A binder for this site on LSm5, the U6 snRNA-associated Sm-like protein, faced a problem of mixed chemistry. The surface was built mostly from β-strands, with leucine, valine and phenylalanine side chains lying among acids and amides. Covering nonpolar groups generally pays, whereas taking water away from their polar neighbours costs energy unless they find new partners.

No experimental data stand behind the structures or binding outcomes described here; all are predictions.

Target sequence: MAANATTNPSQLLPLELVDKCIGSRIHIVMKSDKEIVGTLLGFDDFVNMVLEDVTEFEITPEGRRITKLDQILLNGNNITMLVPGGEGPEV

Starting minibinder sequence: SLSEAALAELLADMKEAGRLERQPNVDFGAVREVIRRLLAFAKRHKRHPSAFSVTKGFLRHQVDYLAYKHGPGHPNVQALRRLVEDFFAAQ

Here is the predicted structure of the unmutated complex.
Amino acid sequence: MAANATTNPSQLLPLELVDKCIGSRIHIVMKSDKEIVGTLLGFDDFVNMVLEDVTEFEITPEGRRITKLDQILLNGNNITMLVPGGEGPEV
Amino acid sequence: SLSEAALAELLADMKEAGRLERQPNVDFGAVREVIRRLLAFAKRHKRHPSAFSVTKGFLRHQVDYLAYKHGPGHPNVQALRRLVEDFFAAQ
């Protein structure tokens, strides 16, 4: 089937697939040097997202900085890529 | 930007909605009460586009899930959809 030729999960995830991630872990790549993993609680058509149990990974020249957050509201304009079930970059 | 207290309020209500919908016997009165709190939240934060939009998206997702679980013709599901859609049509 050509379904795997229509989208690349590393680049773009259709909103109906994001809907299936409600209540589950999702990995988010930001336009900045940050990556976020959290439990997706809600989103909209503009990919604004509310997450809980969040781990933020900031990639710096000195290495990876890890920040834990209880909750976050993400603006969809700052998101480059979504990966369902992501655990973030390897340690 | 949304205050820490406002974000915590939103997440608490989103989590309660999820908890209620996952019960074997859904208490539609309790669901309606949580939906009314989320609608009030959206009204108070109308000037925060991401918070308003994500709350609207979450509420529509909740009603869609209930329609899937109980049937779109279920009287309580229809009442909840009308409540949500009428509110946002008036905004």
């Amino acid at each position: 089937m050509a379904a795997n030729a229509t989208t690349n999960p590393s680049q773009l995830l259709p909103l109906e697939l994001v809907d299936k991630c409600i209540g589950s872990r999702i990995h988010i790549v930001m336009k900045s040097d940050k990556e976020i993993v959290g439990t997706l609680l809600g989103f909209d058509d503009f990919v604004n997202m509310v997450l809980e149990d969040v781990t933020e990974f900031e990639i710096t020249p000195e290495g990876r900085r890890i920040t834990k957050l209880d909750q976050i509201l993400l603006n969809g304009n700052n998101i480059t890529m979504l990966v369902p079930g992501g655990e973030g970059p390897e340690v | 930007s949304l205050s820490e207290a406002a974000l915590a309020e939103l997440l608490a209500d989103m989590k309660e909605a999820g908890r209620l919908e996952r019960q074997p016997n859904v208490d539609f009165g309790a669901v309606r009460e949580v939906i009314r709190r989320l609608l009030a939240f959206a009204k108070r934060h109308k000037r925060h586009p991401s918070a308003f939009s994500v709350t609207k998206g979450f509420l529509r997702h909740q009603v869609d899930y209930l329609a899937y679980k109980h049937g779109p013709g279920h009287p309580n599901v229809q009442a909840l959809r009308r409540l949500v859609e009428d509110f946002f049509a008036a905004q």

The 91-residue binder met the target with two helices. On helix 1, Leu7, Leu11 and Met14 covered a patch formed by the target's Leu41, Val50, Glu52, Gln71 and Ile72, and Lys15 paired with that glutamate. On helix 3, Ser50, Ser53, Val54 and His61 made polar and nonpolar contacts. Each design was compared with the reference, the best design up to that point, beginning with the starting sequence.

## Design 1: leucine at 54

Leucine in place of the binder's Val54 was predicted to weaken binding. The valine, on helix 3, had rested against the target's Phe43, Asn48 and Val50, with a backbone hydrogen bond to Asp44. Leucine yielded no reliable model of the complex, so it can only be inferred that the longer side chain fitted poorly.

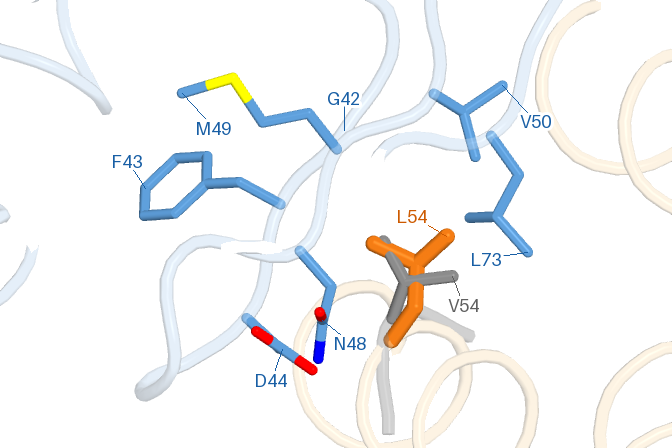
Leucine (orange) in place of the binder's Val54 (gray), with target residues in blue, including Phe43, Asp44, Asn48 and Val50. In every panel, a dashed line is a polar contact in that particular model; some don't hold up in repeat predictions, and the text doesn't count them.

## Design 2: valine at 50

Valine in place of the binder's Ser50 scored far above the start and became the reference. This helix 3 serine had hydrogen-bonded to the target's Asn48 and Asn75; valine lay against both and also reached Leu73. Nonpolar packing was apparently worth more here than the hydroxyl's bonds. Elsewhere, binder Glu4 gained a backbone hydrogen bond to target Gln71, and binder His61 left the target's Asp19 and Ile22 for Phe43.

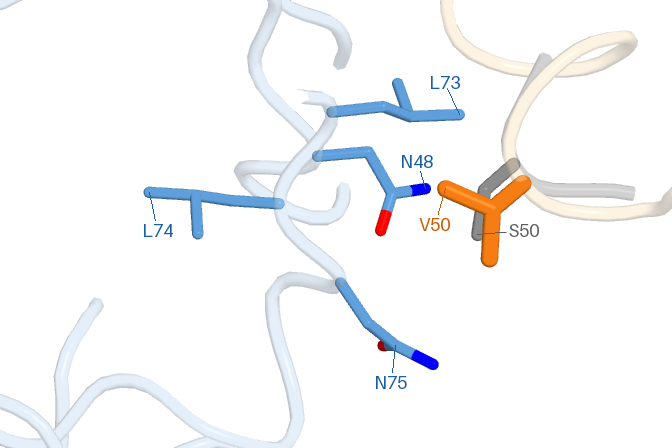
Valine in place of Ser50, beside target Asn48, Leu73 and Asn75.

## Design 3: glutamate at 50

The calculation disfavored glutamate in place of the binder's Val50. Glutamate kept contact with the target's Asn48 and Asn75, hydrogen-bonding to the latter, but lost Leu73. Among other shifts, binder Val54 parted from target Asn48. The new hydrogen bond probably could not repay the lost packing and the cost of partly burying a charge.

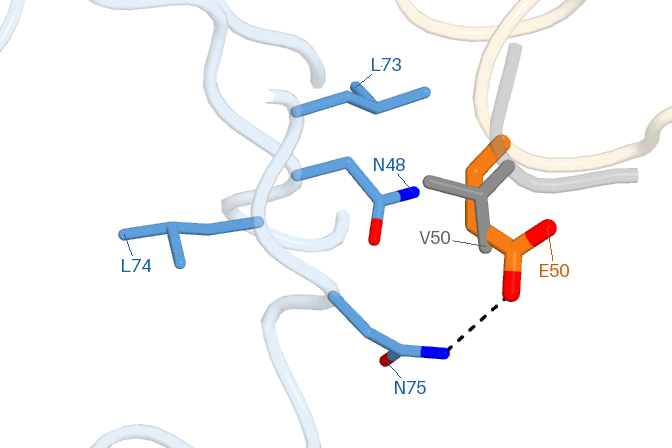
Glutamate in place of binder Val50, with target Asn48, Leu73 and Asn75.

## Design 4: asparagine at 8

Asparagine in place of Ala8, on binder helix 1, scored below the reference. Alanine had only grazed the target's Gln71. Asparagine formed a hydrogen bond to it, while the backbone bond between binder Glu4 and that same glutamine disappeared. Exchanging one bond for another may have left nothing to pay for ordering a more flexible side chain.

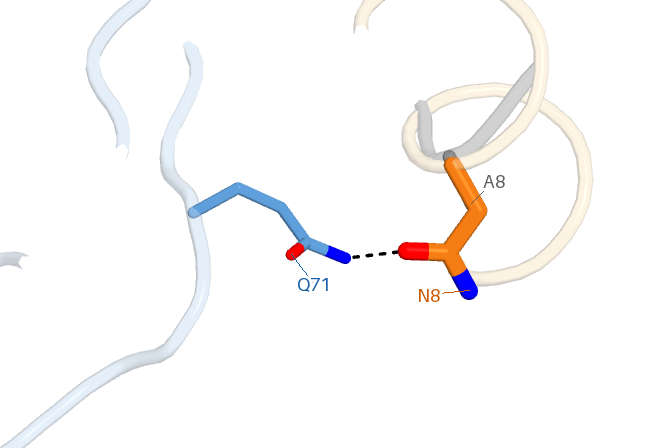
Asparagine in place of Ala8, next to target Gln71.

## Design 5: alanine at 57

Alanine in place of the binder's Gly57 was predicted to be very harmful. Glycine, on helix 3, had lightly brushed the target's Phe43 and Asp44. The added methyl group pressed on Asp44, as binder Val54 now did too, while Val54 lost target Phe43 and binder Met14 lost target Val50. Glycine's lack of a side chain probably allowed a close approach that even alanine disturbed.

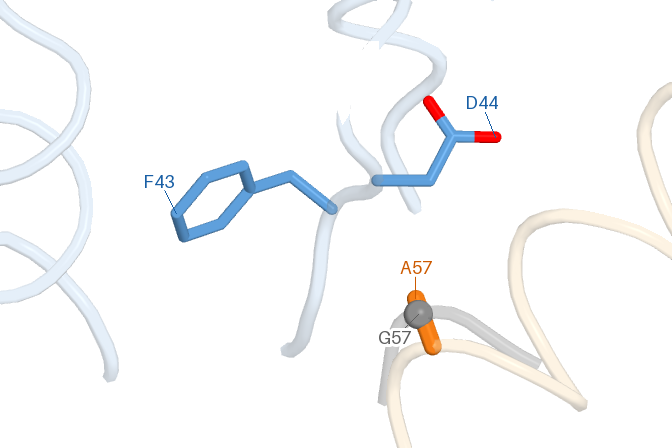
Alanine in place of Gly57, facing target Phe43 and Asp44.

## Design 6: alanine at 50

With alanine in place of the binder's Val50, the design was inferior by the score. Alanine still touched the target's Asn48 but fell short of Leu73 and Asn75. Being nonpolar was apparently insufficient without the bulk to span this patch.

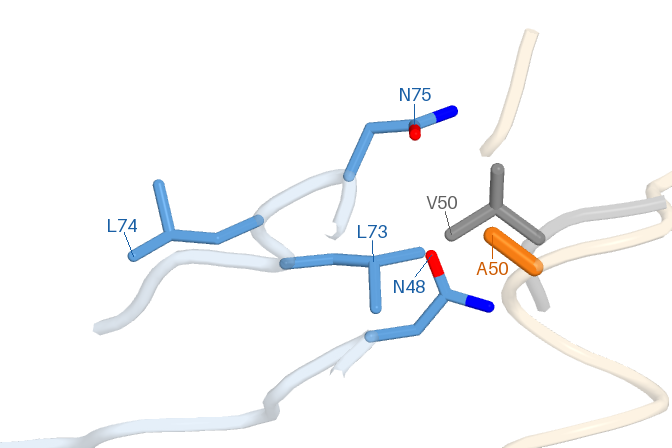
Alanine in place of binder Val50, near target Asn48, Leu73 and Asn75.

## Design 7: proline at 50

Proline in place of the binder's Val50 was predicted to weaken binding. Valine's packing gave way to glancing contacts with the target's Asp44, Asn48, Leu73 and Asn75. Proline has as many side-chain carbons as valine, but they curl back onto the backbone, which likely kept them from covering the same surface.

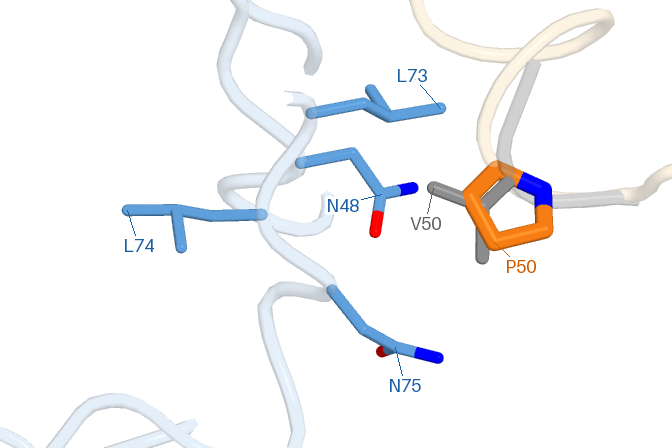
Proline in place of binder Val50, opposite target Asn48, Leu73 and Asn75.

## Design 8: leucine at 51

Leucine in place of Ala51, on binder helix 3, was disfavored by the calculation. Alanine had scarcely reached the target's Leu73, whereas leucine packed against it. The contacts did not explain the result, a reminder that an added hydrophobic contact need not improve a design.

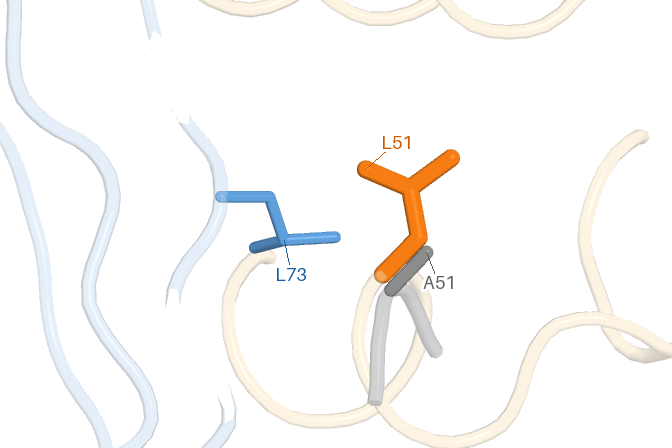
Leucine in place of Ala51, beside target Leu73.

## Design 9: leucine at 17

Leucine in place of the binder's Ala17 was predicted to be harmless, scoring about level with the reference. Neither side chain at this helix 1 position made lasting contact with the target, which plausibly explained the indifference. The mutation was not kept.

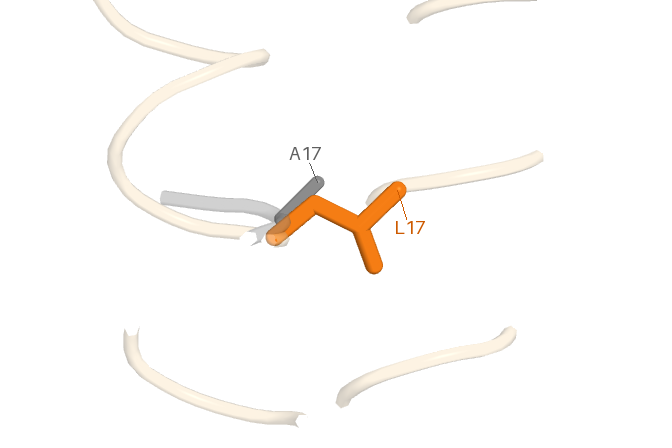
Leucine in place of Ala17, with no target residue near enough to draw.

## Design 10: serine at 54

Serine in place of the binder's Val54 scored far below the reference. There, valine had nestled among the target's Phe43, Asn48, Met49 and Val50. With serine the binder could not be placed with confidence, perhaps because a small polar group left this largely nonpolar hollow unfilled.

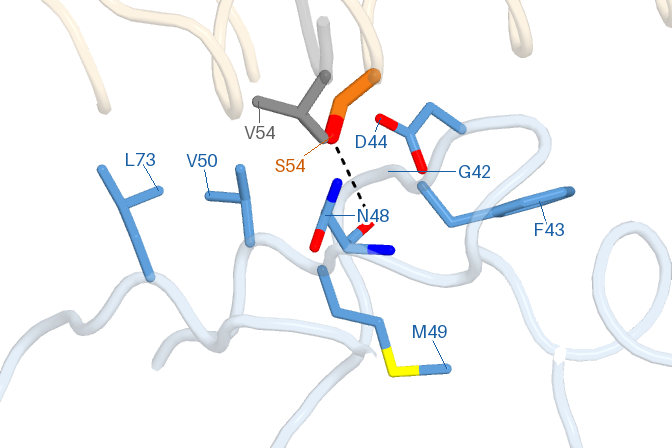
Serine in place of Val54, among target Phe43, Asn48, Met49 and Val50.

## Design 11: asparagine at 57

The calculation strongly disfavored asparagine in place of the binder's Gly57. Glycine had sat just within reach of the target's Phe43 and Asp44, and no dependable bound arrangement emerged for asparagine. Together with the alanine result, this suggested that there was little room for a side chain, polar or otherwise.

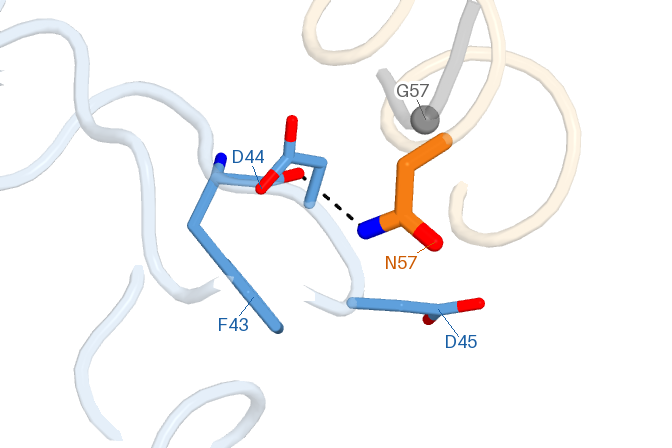
Asparagine in place of Gly57, with target Phe43, Asp44 and Asp45.

## Design 12: asparagine at 53

Asparagine in place of the binder's Ser53 was predicted to weaken binding greatly. The serine, on helix 3, had hydrogen-bonded to the target's Asp44. The mutant complex was too uncertain for its contacts to be read. In this setting, the longer amide may have been unable to stand in for a short hydroxyl.

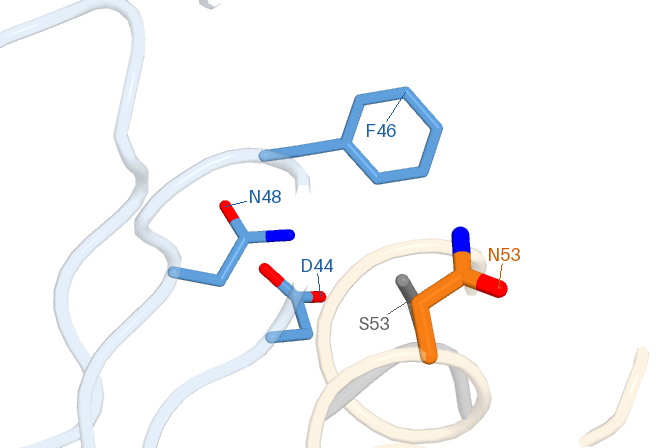
Asparagine in place of Ser53, near target Asp44, Phe46 and Asn48.

## Design 13: phenylalanine at 54

Phenylalanine in place of the binder's Val54 was far inferior by the score. Valine's seat on the target's Phe43, Asn48, Met49 and Val50 gave way to an unreliable model, presumably because the ring was too large. With leucine and serine also disfavored, this position seemed to select for both compact shape and nonpolar character.

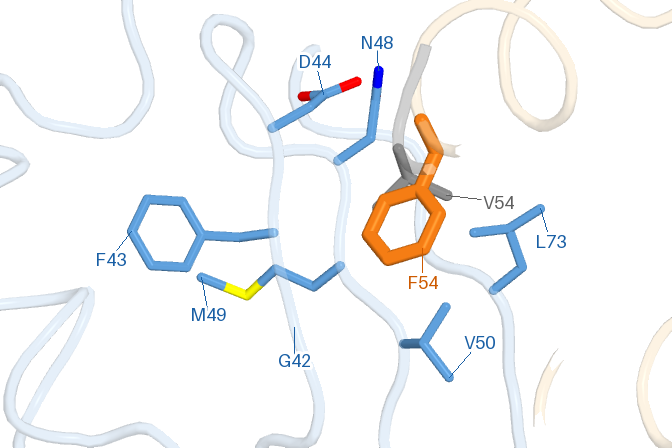
Phenylalanine in place of Val54, among target Phe43, Asn48, Met49 and Val50.

## Design 14: arginine at 65

Arginine in place of the binder's Tyr65 was predicted to strengthen binding, and it joined Val50 in a new reference. Tyrosine, on helix 3, had made no persistent contact with the target. Arginine formed a salt bridge with Asp19 on the target's helix. Its long, positive side chain likely helped by extending the interface to an available acid.

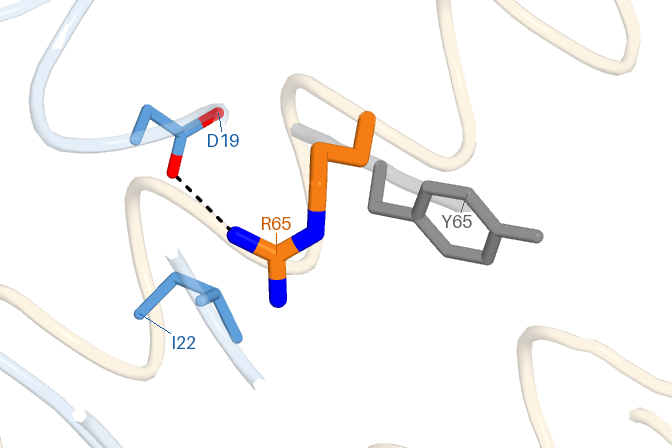
Arginine in place of Tyr65, with target Asp19 and Ile22.

## Design 15: valine at 11

Valine in place of Leu11, on binder helix 1, was superior by the score and was carried into the reference. Leucine had touched the target's Leu41, Val50, Glu52 and Gln71; valine retained only Leu41 and Gln71. Binder Glu4 lost its bond to target Gln71 and binder Met14 its contact with target Gly42, but binder His61 gained a hydrogen bond to the backbone of target Phe43. The smaller residue may have let the helices settle differently, though the contacts gave no clear explanation.

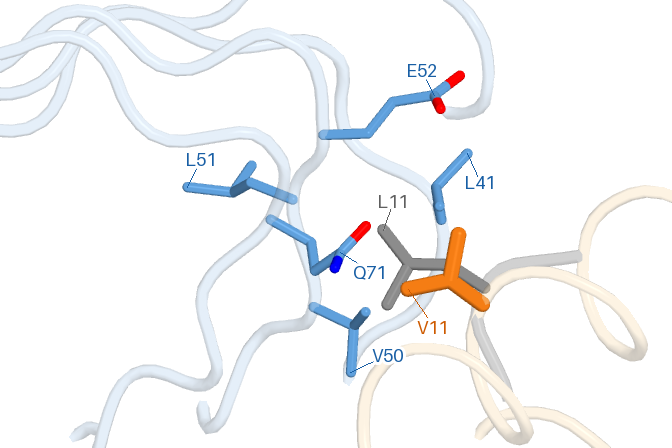
Valine in place of Leu11, facing target Leu41, Val50, Glu52 and Gln71.

## Design 16: asparagine at 13

Asparagine in place of the binder's Asp13 scored about the same as the reference and was not retained. Neither residue engaged the target steadily from this spot on helix 1. Removing a negative charge away from the contact surface seemed to matter little.

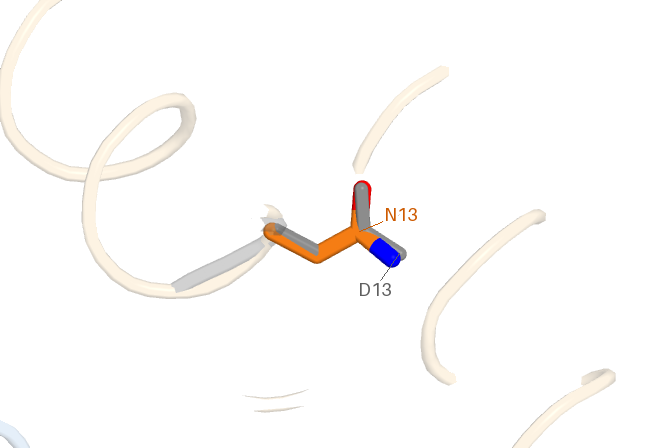
Asparagine in place of Asp13, with no target residue close enough to show.

## Design 17: asparagine at 53 in another background

Asparagine in place of Ser53, now in a binder carrying Arg65 and Val11, was predicted to be about neutral, and serine stayed. The hydrogen bond to the target's Asp44 was exchanged for packing against Phe46. The same mutation had been strongly disfavored in design 12. Contacts acquired since then may have made the serine's bond less critical, although the tolerance could not be assigned to either intervening mutation alone.

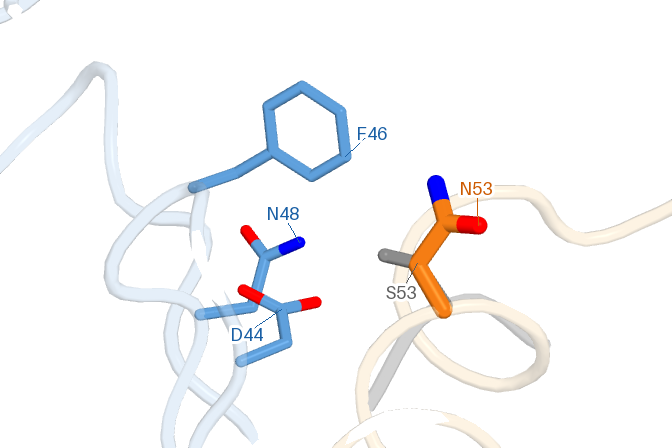
Asparagine in place of Ser53, beside target Asp44, Phe46 and Asn48.

## What the predictions favored

The best design overall was design 15, which scored far above the start and had a confidently predicted interface. It carried valine in place of Ser50, arginine in place of Tyr65 and valine in place of Leu11.

Final sequence: SLSEAALAELVADMKEAGRLERQPNVDFGAVREVIRRLLAFAKRHKRHPVAFSVTKGFLRHQVDRLAYKHGPGHPNVQALRRLVEDFFAAQ

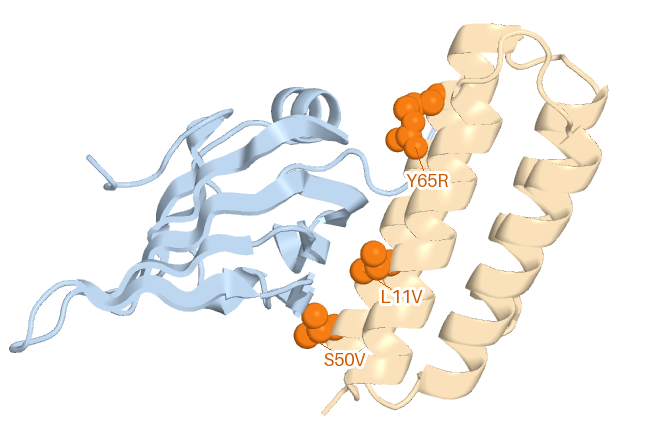
The whole final complex, with the target pale blue, the binder pale orange and side chains that differ from the start as orange spheres.

The predictions favored a closely fitted helix 3 with compact side chains at its centre. Valine was preferred at binder position 54, against the target's Phe43, Asn48, Met49 and Val50, and at binder position 50, across the target's Asn48, Leu73 and Asn75. Glycine was preferred at binder position 57 and alanine at 51. Around this centre, polar groups had specific partners: binder Ser53 bonded to target Asp44, binder His61 to the backbone of target Phe43, and binder Arg65 to target Asp19. How much the serine mattered depended on the rest of the sequence.

On helix 1, the calculation favored valine over leucine at position 11. The binder's Leu7 and Met14, with Phe58 from helix 3, supplied further nonpolar cover, and its Lys15 paired with target Glu52, although these positions were never varied.

The predictions argued against adding a side chain at binder position 57, using a larger or polar residue at 54, and placing a smaller, charged or cyclic one at 50. Extra contacts from asparagine at 8 or leucine at 51 were also disfavored, while the mutations at 13 and 17, away from the target, made little difference.